The target is a copper chaperone from Chloroflexota, or possibly one domain of it: MQKTFTIPTISCNHCLMSIKRELKFVDGVDYIDGHVEAKTVLVSYTSDAALDQARAALAEAGYAPTN

The starting binder is an antibody Fv: VH: EVQLVESGGGLVQPGGSLRLSCAASEFLVSRRPMSWVRQAPGKGLEWVSVIVPSGSADYADSVKGRFTISRDNSKNTLYLQMNSLRAEDTGVYYCARLGASYFDYWGQGTLVTVSS VL: DIQMTQSPSSLSASVGDRVTITCQASQDIDDELNWYQQKPGKAPKLLIFDATRLQTGVPSRFSASGSGTDFTFTISSLQPEDIATYYCHQNLQRTATFGQGTRLEIK

Predicted structure:
């Protein structure tokens, strides 16, 4: 399953790298791609619980998705 | 400020067991990846284990099958259960918090001595 | 496993000297390399993360550069309080490895 997160705090390529590194420690979620200008990150996920954990991890790091 | 306080170190014979604790303040251990890192006397740092928010764990090859990382979220405390201890496990054990891919906070360490 | 080779193992320098320490990774780790300072009897302290970024509160005489496999840590003007052992650390995967350390002394 795939999800596109909209993350308004993305401003540069290092933001995408930070997001990827946060998601490394989230089970059932894999970083696929990111776009600085669109402020989006595409992930694959195995369950709604995994996706919720990804949202929580990103929010704690200052990259809270709007969706 | 974030604080990590290790305890439970001591003298133990080879083959023995010991449980280390790491009490955390100013953040929830359930929400960050947490690690143990050790240092033998006069030697460098060696990563031991990590537990991630889901509860999954990974271990260094040198400790797999003998050590178990865990946590008690109600006590905001990280643990390391060490079984089948060997002389080469002697050292100072630090708990550390991961910020993304780096250890941003460390405890003071607790000494484990494995000796006959 | 990703191995980290740190050079030199020990180093003596005078106050005011420029000090350089290197780390080499056994494979490409992008910029997932961090530098720690450990003073005698103390826990390690993060100085630099993500190859080049200075941790809050760390003096500007500390800097670092590199990406991929070759990384450099620099103290631009050595101070007496910089006596410590310095470690590089990679965390590309969930497992981590440290360099063997560089013990820095003042002549």
């Amino acid at each position: 399953m795939q999800k596109t997160f909209t993350i308004p705090t993305i401003s540069c390529n290092h933001c995408l790298m930070s997001i990827k590194r946060e998601l490394k420690f989230v089970d059932g979620v894999d970083y696929i791609d990111g776009h600085v200008e669109a402020k989006t990150v595409l992930v694959s996920y195995t369950s709604d619980a995994a996706l919720d954990q990804a949202r929580a991890a990103l929010a704690e790091a200052g990259y809270a998705p709007t969706n | 400020e974030v604080q990590l306080v290790e305890s439970g170190g001591g003298l133990v014979q080879p083959g023995g067991s010991l449980r280390l604790s790491c009490a955390a303040s100013e953040f929830l251990v359930s929400r960050r990846p947490m690690s143990w890192v050790r240092q033998a006397p006069g030697k460098g740092l060696e990563w031991v284990s990590v537990i991630v928010p889901s509860g999954s764990a990974d271990y260094a090859d040198s400790v797999k099958g003998r050590f178990t990382i865990s946590r008690d979220n109600s006590k905001n405390t990280l643990y390391l259960q060490m079984n089948s201890l060997r002389a080469e496990d002697t050292g100072v054990y630090y708990c550390a918090r991961l910020g993304a891919s780096y250890f941003d906070y460390w405890g003071q360490g607790t000494l484990v001595t494995v000796s006959s | 496993d990703i191995q980290m080779t740190q050079s030199p193992s020990s180093l003596s320098a005078s106050v005011g000297d420029r000090v350089t320490i290197t780390c080499q990774a056994s494979q490409d780790i992008d910029d997932e390399l961090n530098w720690y300072q450990q003073k005698p009897g103390k826990a390690p302290k993060l100085l630099i993360f993500d190859a080049t970024r200075l941790q809050t509160g760390v003096p500007s005489r500390f800097s670092a550069s590199g990406s991929g496999t070759d990384f450099t840590f620099t103290i631009s003007s050595l101070q007496p309080e910089d006596i410590a052992t310095y470690y590089c650390h990679q965390n590309l995967q969930r497992t981590a490895t440290f360099g063997q350390g560089t013990r820095l002394e003042i002549k």

The site is mostly helical, comprising target residues His14, Ser18, Arg21, Glu22, Lys24, Phe25, Gln53 and Glu60, with Val26 and Asp27 in a loop. At the outset, the antibody's heavy chain (HC) surrounds Phe25 and reaches Glu22, Asp27 and Glu60, while its light chain (LC) faces His14, Arg21 and Lys24 and also meets Phe25 and Asp27.

Binder residues carry an HC or LC prefix and are numbered sequentially along each chain; unprefixed residues belong to the target. Each mutant is compared with the parent, meaning the best design so far. All structures and binding outcomes here come from computation, not experiment.

## Arginine at HC 56

What does HC Ser56→Arg do in CDR-H2? It is predicted to diminish binding sharply. The serine hydrogen-bonds to Asp27, whereas the arginine only rests against that residue. Opposite charges look like a natural match, but no salt bridge forms, probably because the long side chain overshoots a partner that a short hydroxyl reaches comfortably.

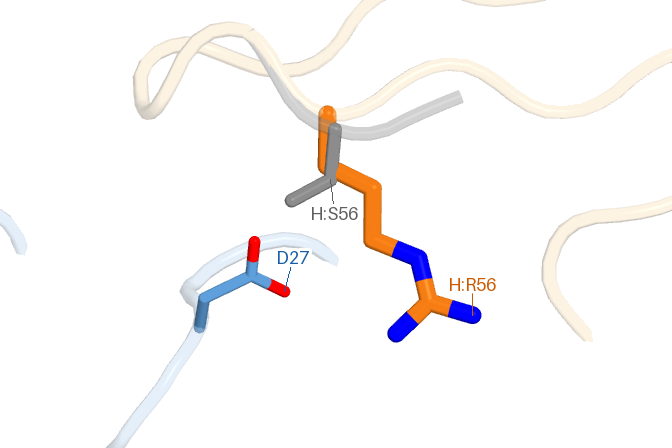
HC Ser56→Arg beside Asp27, with the old side chain gray, the new one orange and target residues blue, as in all the close-ups. The close-ups each come from a single predicted structure, whose polar contacts are dashed; some don't hold up in repeat predictions, and the text doesn't count them.

## Tyrosine at HC 33

How does HC Pro33→Tyr fare in CDR-H1? Predicted binding is much weaker. The proline packs against Phe25, but the tyrosine cannot be placed with confidence, so its contacts are unknown. A large ring may not fit here, or the loop may depend on proline's rigidity.

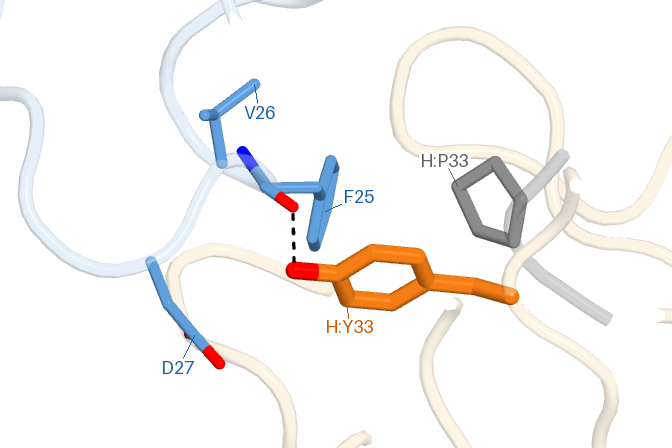
HC Pro33→Tyr with Phe25, Val26 and Asp27.

## HC 52, HC 98 and LC 91

What comes of HC Val52→Arg + HC Leu98→Trp + LC Asn91→Val? The mutant underperforms badly in silico. Both new HC residues still pack on Phe25, HC Arg52 adds a salt bridge to Asp27, and LC Val91 keeps the backbone hydrogen bond to Lys24. LC Asp50 also gains contact with Met17.

The losses lie nearby: HC Ser54 stops packing on Asp27, HC Ala100 loses its backbone hydrogen bond to Glu22, and HC Ser101 loses its bond to Lys24. Extra bulk around Phe25 may displace the loops, though no single edit can be blamed.

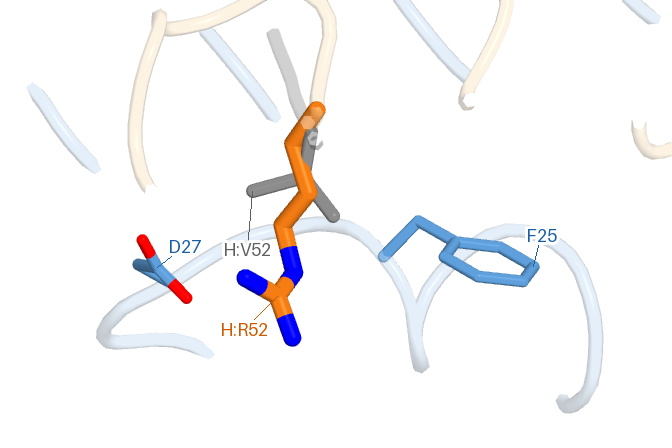
HC Val52→Arg with Phe25 and Asp27.

## Asparagine at HC 54

Does HC Ser54→Asn make a difference? Yes, predicted binding is weaker. Both serine and asparagine hydrogen-bond to Asp27 and pack against it, so the contacts do not explain the drop. The larger amide may simply fit less comfortably.

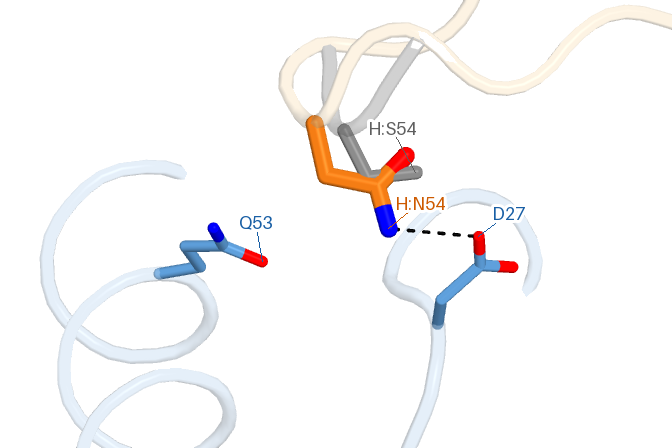
HC Ser54→Asn with Asp27 and Gln53.

## HC 101, LC 93 and LC 94

What happens with HC Ser101→Gly + LC Gln93→Asp + LC Arg94→Lys? Together they are predicted to diminish binding greatly. Glycine gives up the serine's hydrogen bond to Lys24 and most of its contact with Arg21. LC Lys94 retains the Phe25 packing and Asp27 salt bridge, but lacks arginine's hydrogen bond to the Lys24 backbone. LC 93 only grazes Lys24 in either form.

HC Ala100's bond to Glu22 and HC Ser54's packing on Asp27 also disappear. A thinner hydrogen-bond network is a plausible cause, though the edits cannot be judged separately.

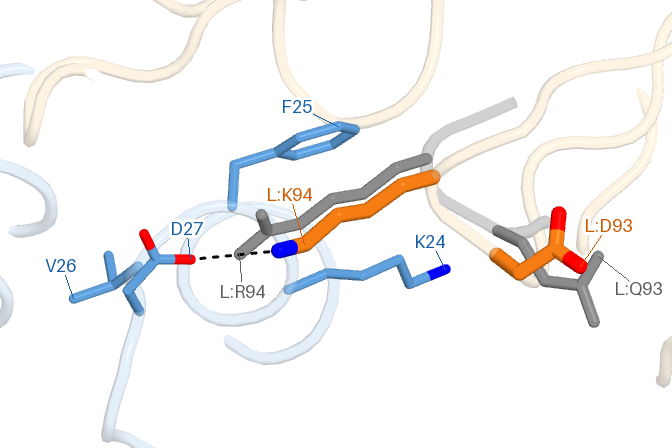
LC Arg94→Lys + LC Gln93→Asp with Lys24, Phe25, Val26 and Asp27.

## Lysine at HC 31

Does HC Arg31→Lys matter, given that the charge stays the same? It is predicted to boost binding, and this mutant becomes the parent. Arginine hardly reaches Glu60, while lysine packs against it, perhaps because its slimmer tip settles more easily beside the helix. The gain comes even though HC Arg32 loses its salt bridge to Glu22 and HC Ser54 its packing on Asp27.

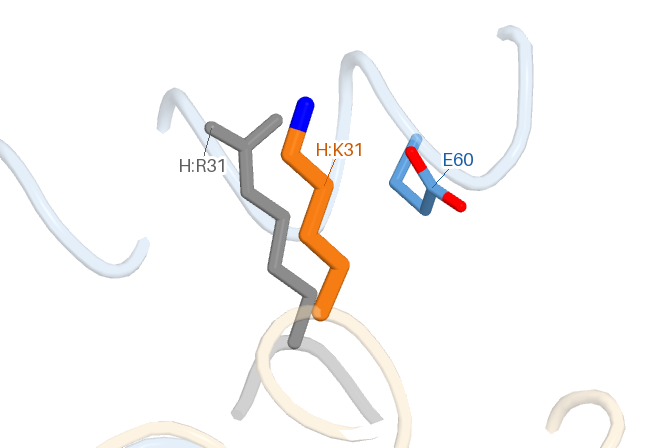
HC Arg31→Lys beside Glu60.

## Aspartate at LC 32

What is the effect of LC Glu32→Asp in CDR-L1? Predicted binding is stronger, and the edit joins HC Lys31 in the parent. Either acid packs on Arg21 and forms salt bridges with Arg21 and Lys24. The only listed change is that LC Leu92 loses its backbone hydrogen bond to Lys24, which does not account for a gain. One possibility is that the shorter acid holds the same partners with less flexibility to give up.

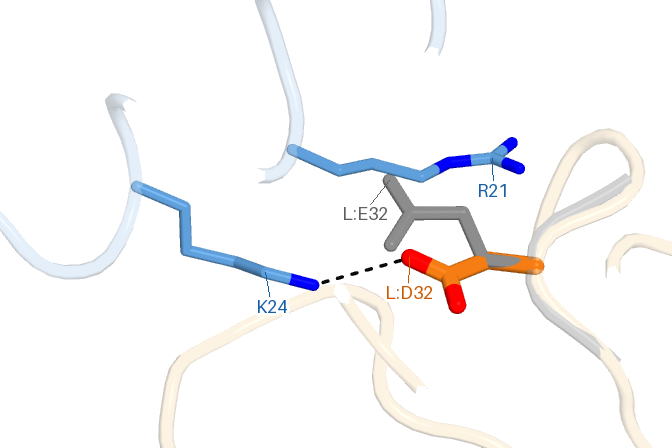
LC Glu32→Asp with Arg21 and Lys24.

## Tyrosine at LC 30

Where does LC Asp30→Tyr lead? The mutant underperforms in silico. The aspartate brushes Met17 and Arg21, while the tyrosine finds no lasting contact, although LC Asp50 now packs on His14. Removing a negative charge near Arg21 may cost some longer-range attraction, with nothing from the ring in return.

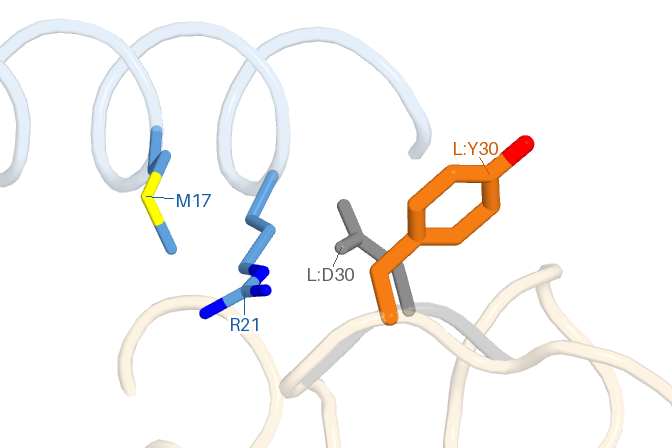
LC Asp30→Tyr with Met17 and Arg21.

## Methionine at HC 50

How does the interface respond to HC Val50→Met? Predicted binding is far weaker. Valine sits just at the edge of Phe25, and methionine reaches far enough to pack on it. That looks useful, and no lost contact explains the result. The longer side chain may crowd an already well-filled space.

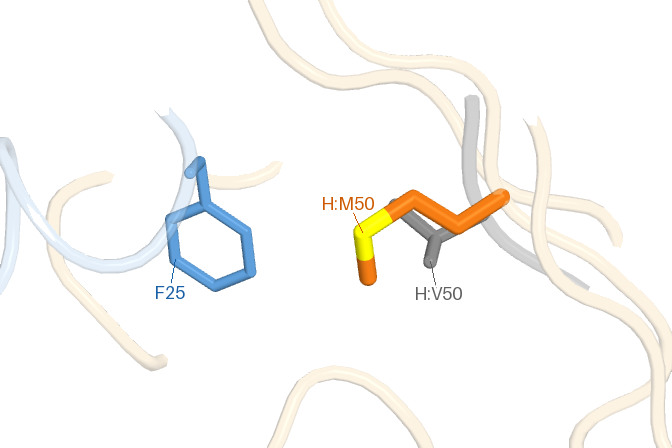
HC Val50→Met beside Phe25.

## Alanine at HC 52

What about HC Val52→Ala on its own? The edit is predicted to diminish binding. Valine packs against Phe25, which alanine scarcely reaches. The surroundings adjust: HC Val50 now packs on Phe25, HC Ala100 packs on Glu22, and HC Arg32 shifts its salt bridge from Glu60 to Glu22. These changes apparently do not repay the loss of valine's branched, nonpolar surface.

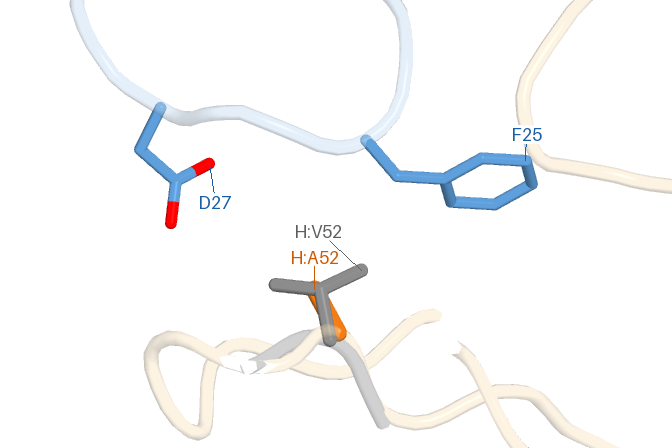
HC Val52→Ala with Phe25 and Asp27.

## Tyrosine at LC 49

Does the framework edit LC Phe49→Tyr change anything? Predicted binding is essentially unchanged, and the parent stays. Phenylalanine only skims His14, and tyrosine has no consistent target contact. There seems to be little to lose here, and the added hydroxyl finds no partner on the target.

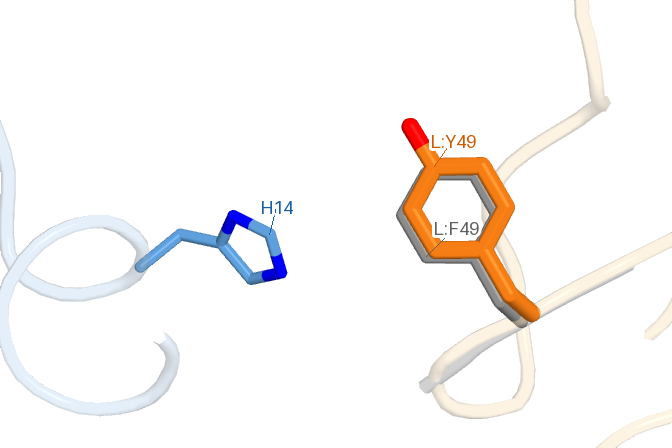
LC Phe49→Tyr near His14.

## HC 98, HC 99 and LC 93

How do HC Leu98→Tyr + HC Gly99→Lys + LC Gln93→His work together? The mutant outperforms the parent in silico, and all three edits are carried forward. HC Tyr98 packs on Phe25, as leucine did. HC 99 remains in marginal contact with Glu22, and LC 93 with Lys24, while LC Asp50 loses its hydrogen bond to His14.

The contacts offer no clear explanation. An aromatic ring could fit Phe25 more closely, and the lysine could feel Glu22's charge at a distance, but the credit belongs to the set.

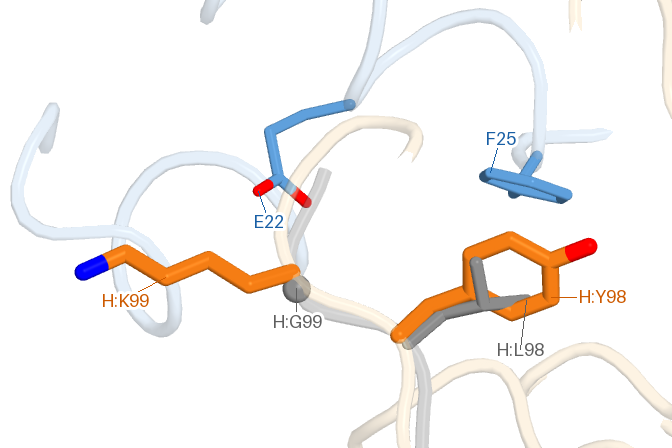
HC Leu98→Tyr + HC Gly99→Lys with Glu22 and Phe25.

## Glycine at HC 52

What follows from HC Val52→Gly? Predicted binding is weaker. With no side chain, the position nearly loses touch with Phe25. HC Val50 and HC Pro53 now pack on the ring, and HC Ser54 gains a hydrogen bond to the Asp27 backbone. As with alanine, the neighbors seem unable to stand in for valine.

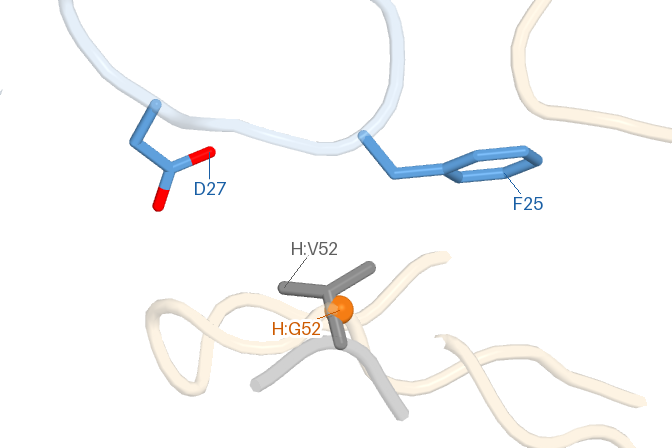
HC Val52→Gly with Phe25 and Asp27.

## HC 32, HC 100 and LC 92

What does HC Arg32→Tyr + HC Ala100→Tyr + LC Leu92→Gly deliver? It is predicted to diminish binding by a wide margin. HC Tyr32 still packs on Glu60, but a hydrogen bond replaces the salt bridge. HC Tyr100 keeps the backbone bond to Glu22 and adds packing on Ala61 and Tyr63. LC 92 stays at the fringe of Lys24.

Meanwhile, HC Lys31 no longer packs on Glu60, and HC Ser101 and LC Asn91 lose their hydrogen bonds to Lys24. The new packing may come at the expense of these polar anchors, although each edit's share is unknown.

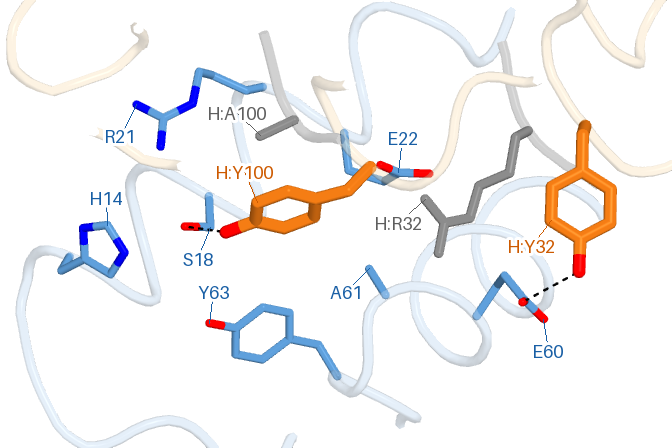
HC Ala100→Tyr + HC Arg32→Tyr with nearby residues including Glu22, Glu60, Ala61 and Tyr63.

## Phenylalanine at HC 98

Does HC Tyr98→Phe shift the balance? The mutant performs about as well as the parent in silico, so tyrosine is kept. Both rings pack against Phe25, suggesting that the hydroxyl contributes little.

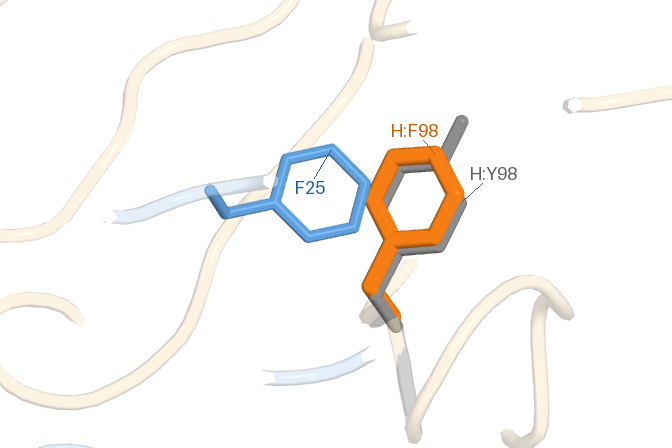
HC Tyr98→Phe beside Phe25.

## Isoleucine at LC 92

Is LC Leu92→Ile felt at the interface? Predicted binding holds about level, and leucine stays. Each isomer makes only glancing contact with Lys24, so moving the branch point probably changes little that the target encounters.

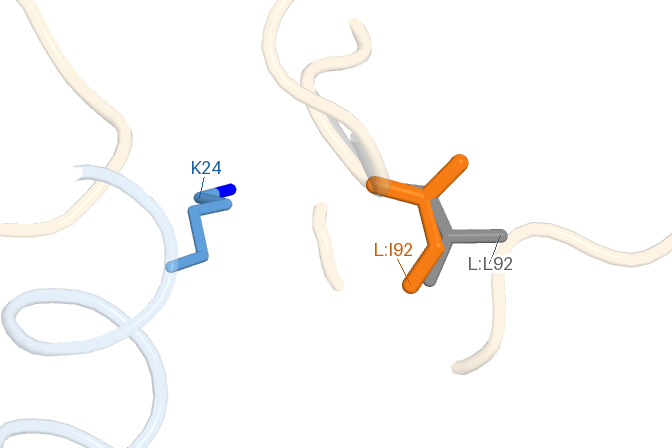
LC Leu92→Ile near Lys24.

## Asparagine at LC 32

What is the result of LC Asp32→Asn? The mutant underperforms in silico. Aspartate packs on Arg21 and forms salt bridges with Arg21 and Lys24, whereas asparagine offers just hydrogen bonding to Arg21. HC Ser101 also loses its bond to Lys24, while LC Phe49 gains packing on His14. Because the two side chains are almost the same size, the missing charge is the likely cause.

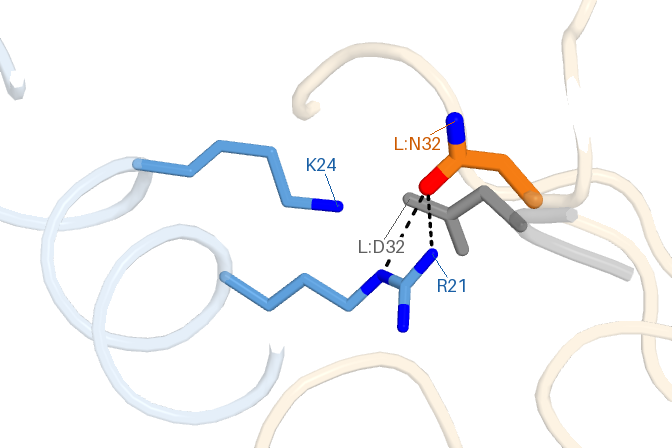
LC Asp32→Asn with Arg21 and Lys24.

## What this target asks of a binder

The best design carries HC Arg31→Lys + HC Leu98→Tyr + HC Gly99→Lys + LC Glu32→Asp + LC Gln93→His. Its interface is modelled with confidence, and its predicted binding is much stronger than the starting antibody's.

Its sequence is: VH: EVQLVESGGGLVQPGGSLRLSCAASEFLVSKRPMSWVRQAPGKGLEWVSVIVPSGSADYADSVKGRFTISRDNSKNTLYLQMNSLRAEDTGVYYCARYKASYFDYWGQGTLVTVSS VL: DIQMTQSPSSLSASVGDRVTITCQASQDIDDDLNWYQQKPGKAPKLLIFDATRLQTGVPSRFSASGSGTDFTFTISSLQPEDIATYYCHQNLHRTATFGQGTRLEIK

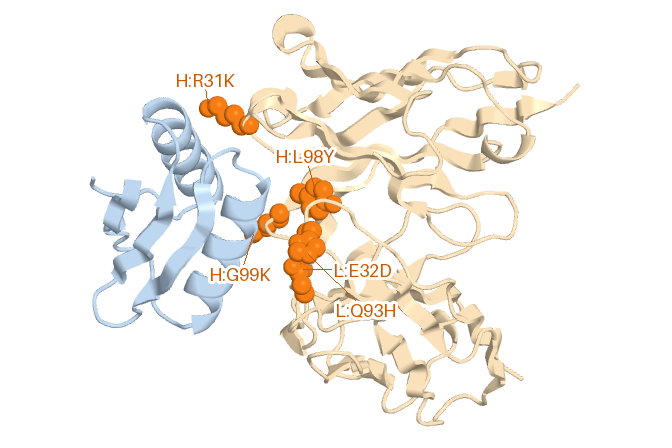
The final complex, with the target pale blue, the binder pale orange and side chains that differ from the start shown as orange spheres.

The predictions favor a close but uncrowded fit around Phe25, supplied by HC Pro33, HC Val52, LC Arg94 and tyrosine or phenylalanine at HC 98. Shrinking HC 52 is unfavorable, as is placing tyrosine at HC 33 or methionine at HC 50.

Against Arg21 and Lys24, they favor negative charge. LC 32 does best as aspartate, ahead of both the longer acid and the neutral amide, with LC Asp31 and LC Asp50 also pairing with Arg21. LC Asp30 is worth keeping despite its light contact. The hydrogen bonds to Lys24 from HC Ser101, LC Asn91 and LC Arg94, and to Glu22 from the HC Ala100 backbone, also look worth protecting, though that evidence comes mostly from combined edits.

At Asp27, the modelled preference is for small hydroxyls at HC 54 and HC 56, alongside the salt bridge from LC Arg94. Glu60 is served by HC Lys31 and HC Arg32, while LC 49 and LC 92 tolerate conservative swaps. Overall, the predictions favor side chains sized to the available space, and warn against adding bulk merely to gain a contact or removing the charges that pair with the target.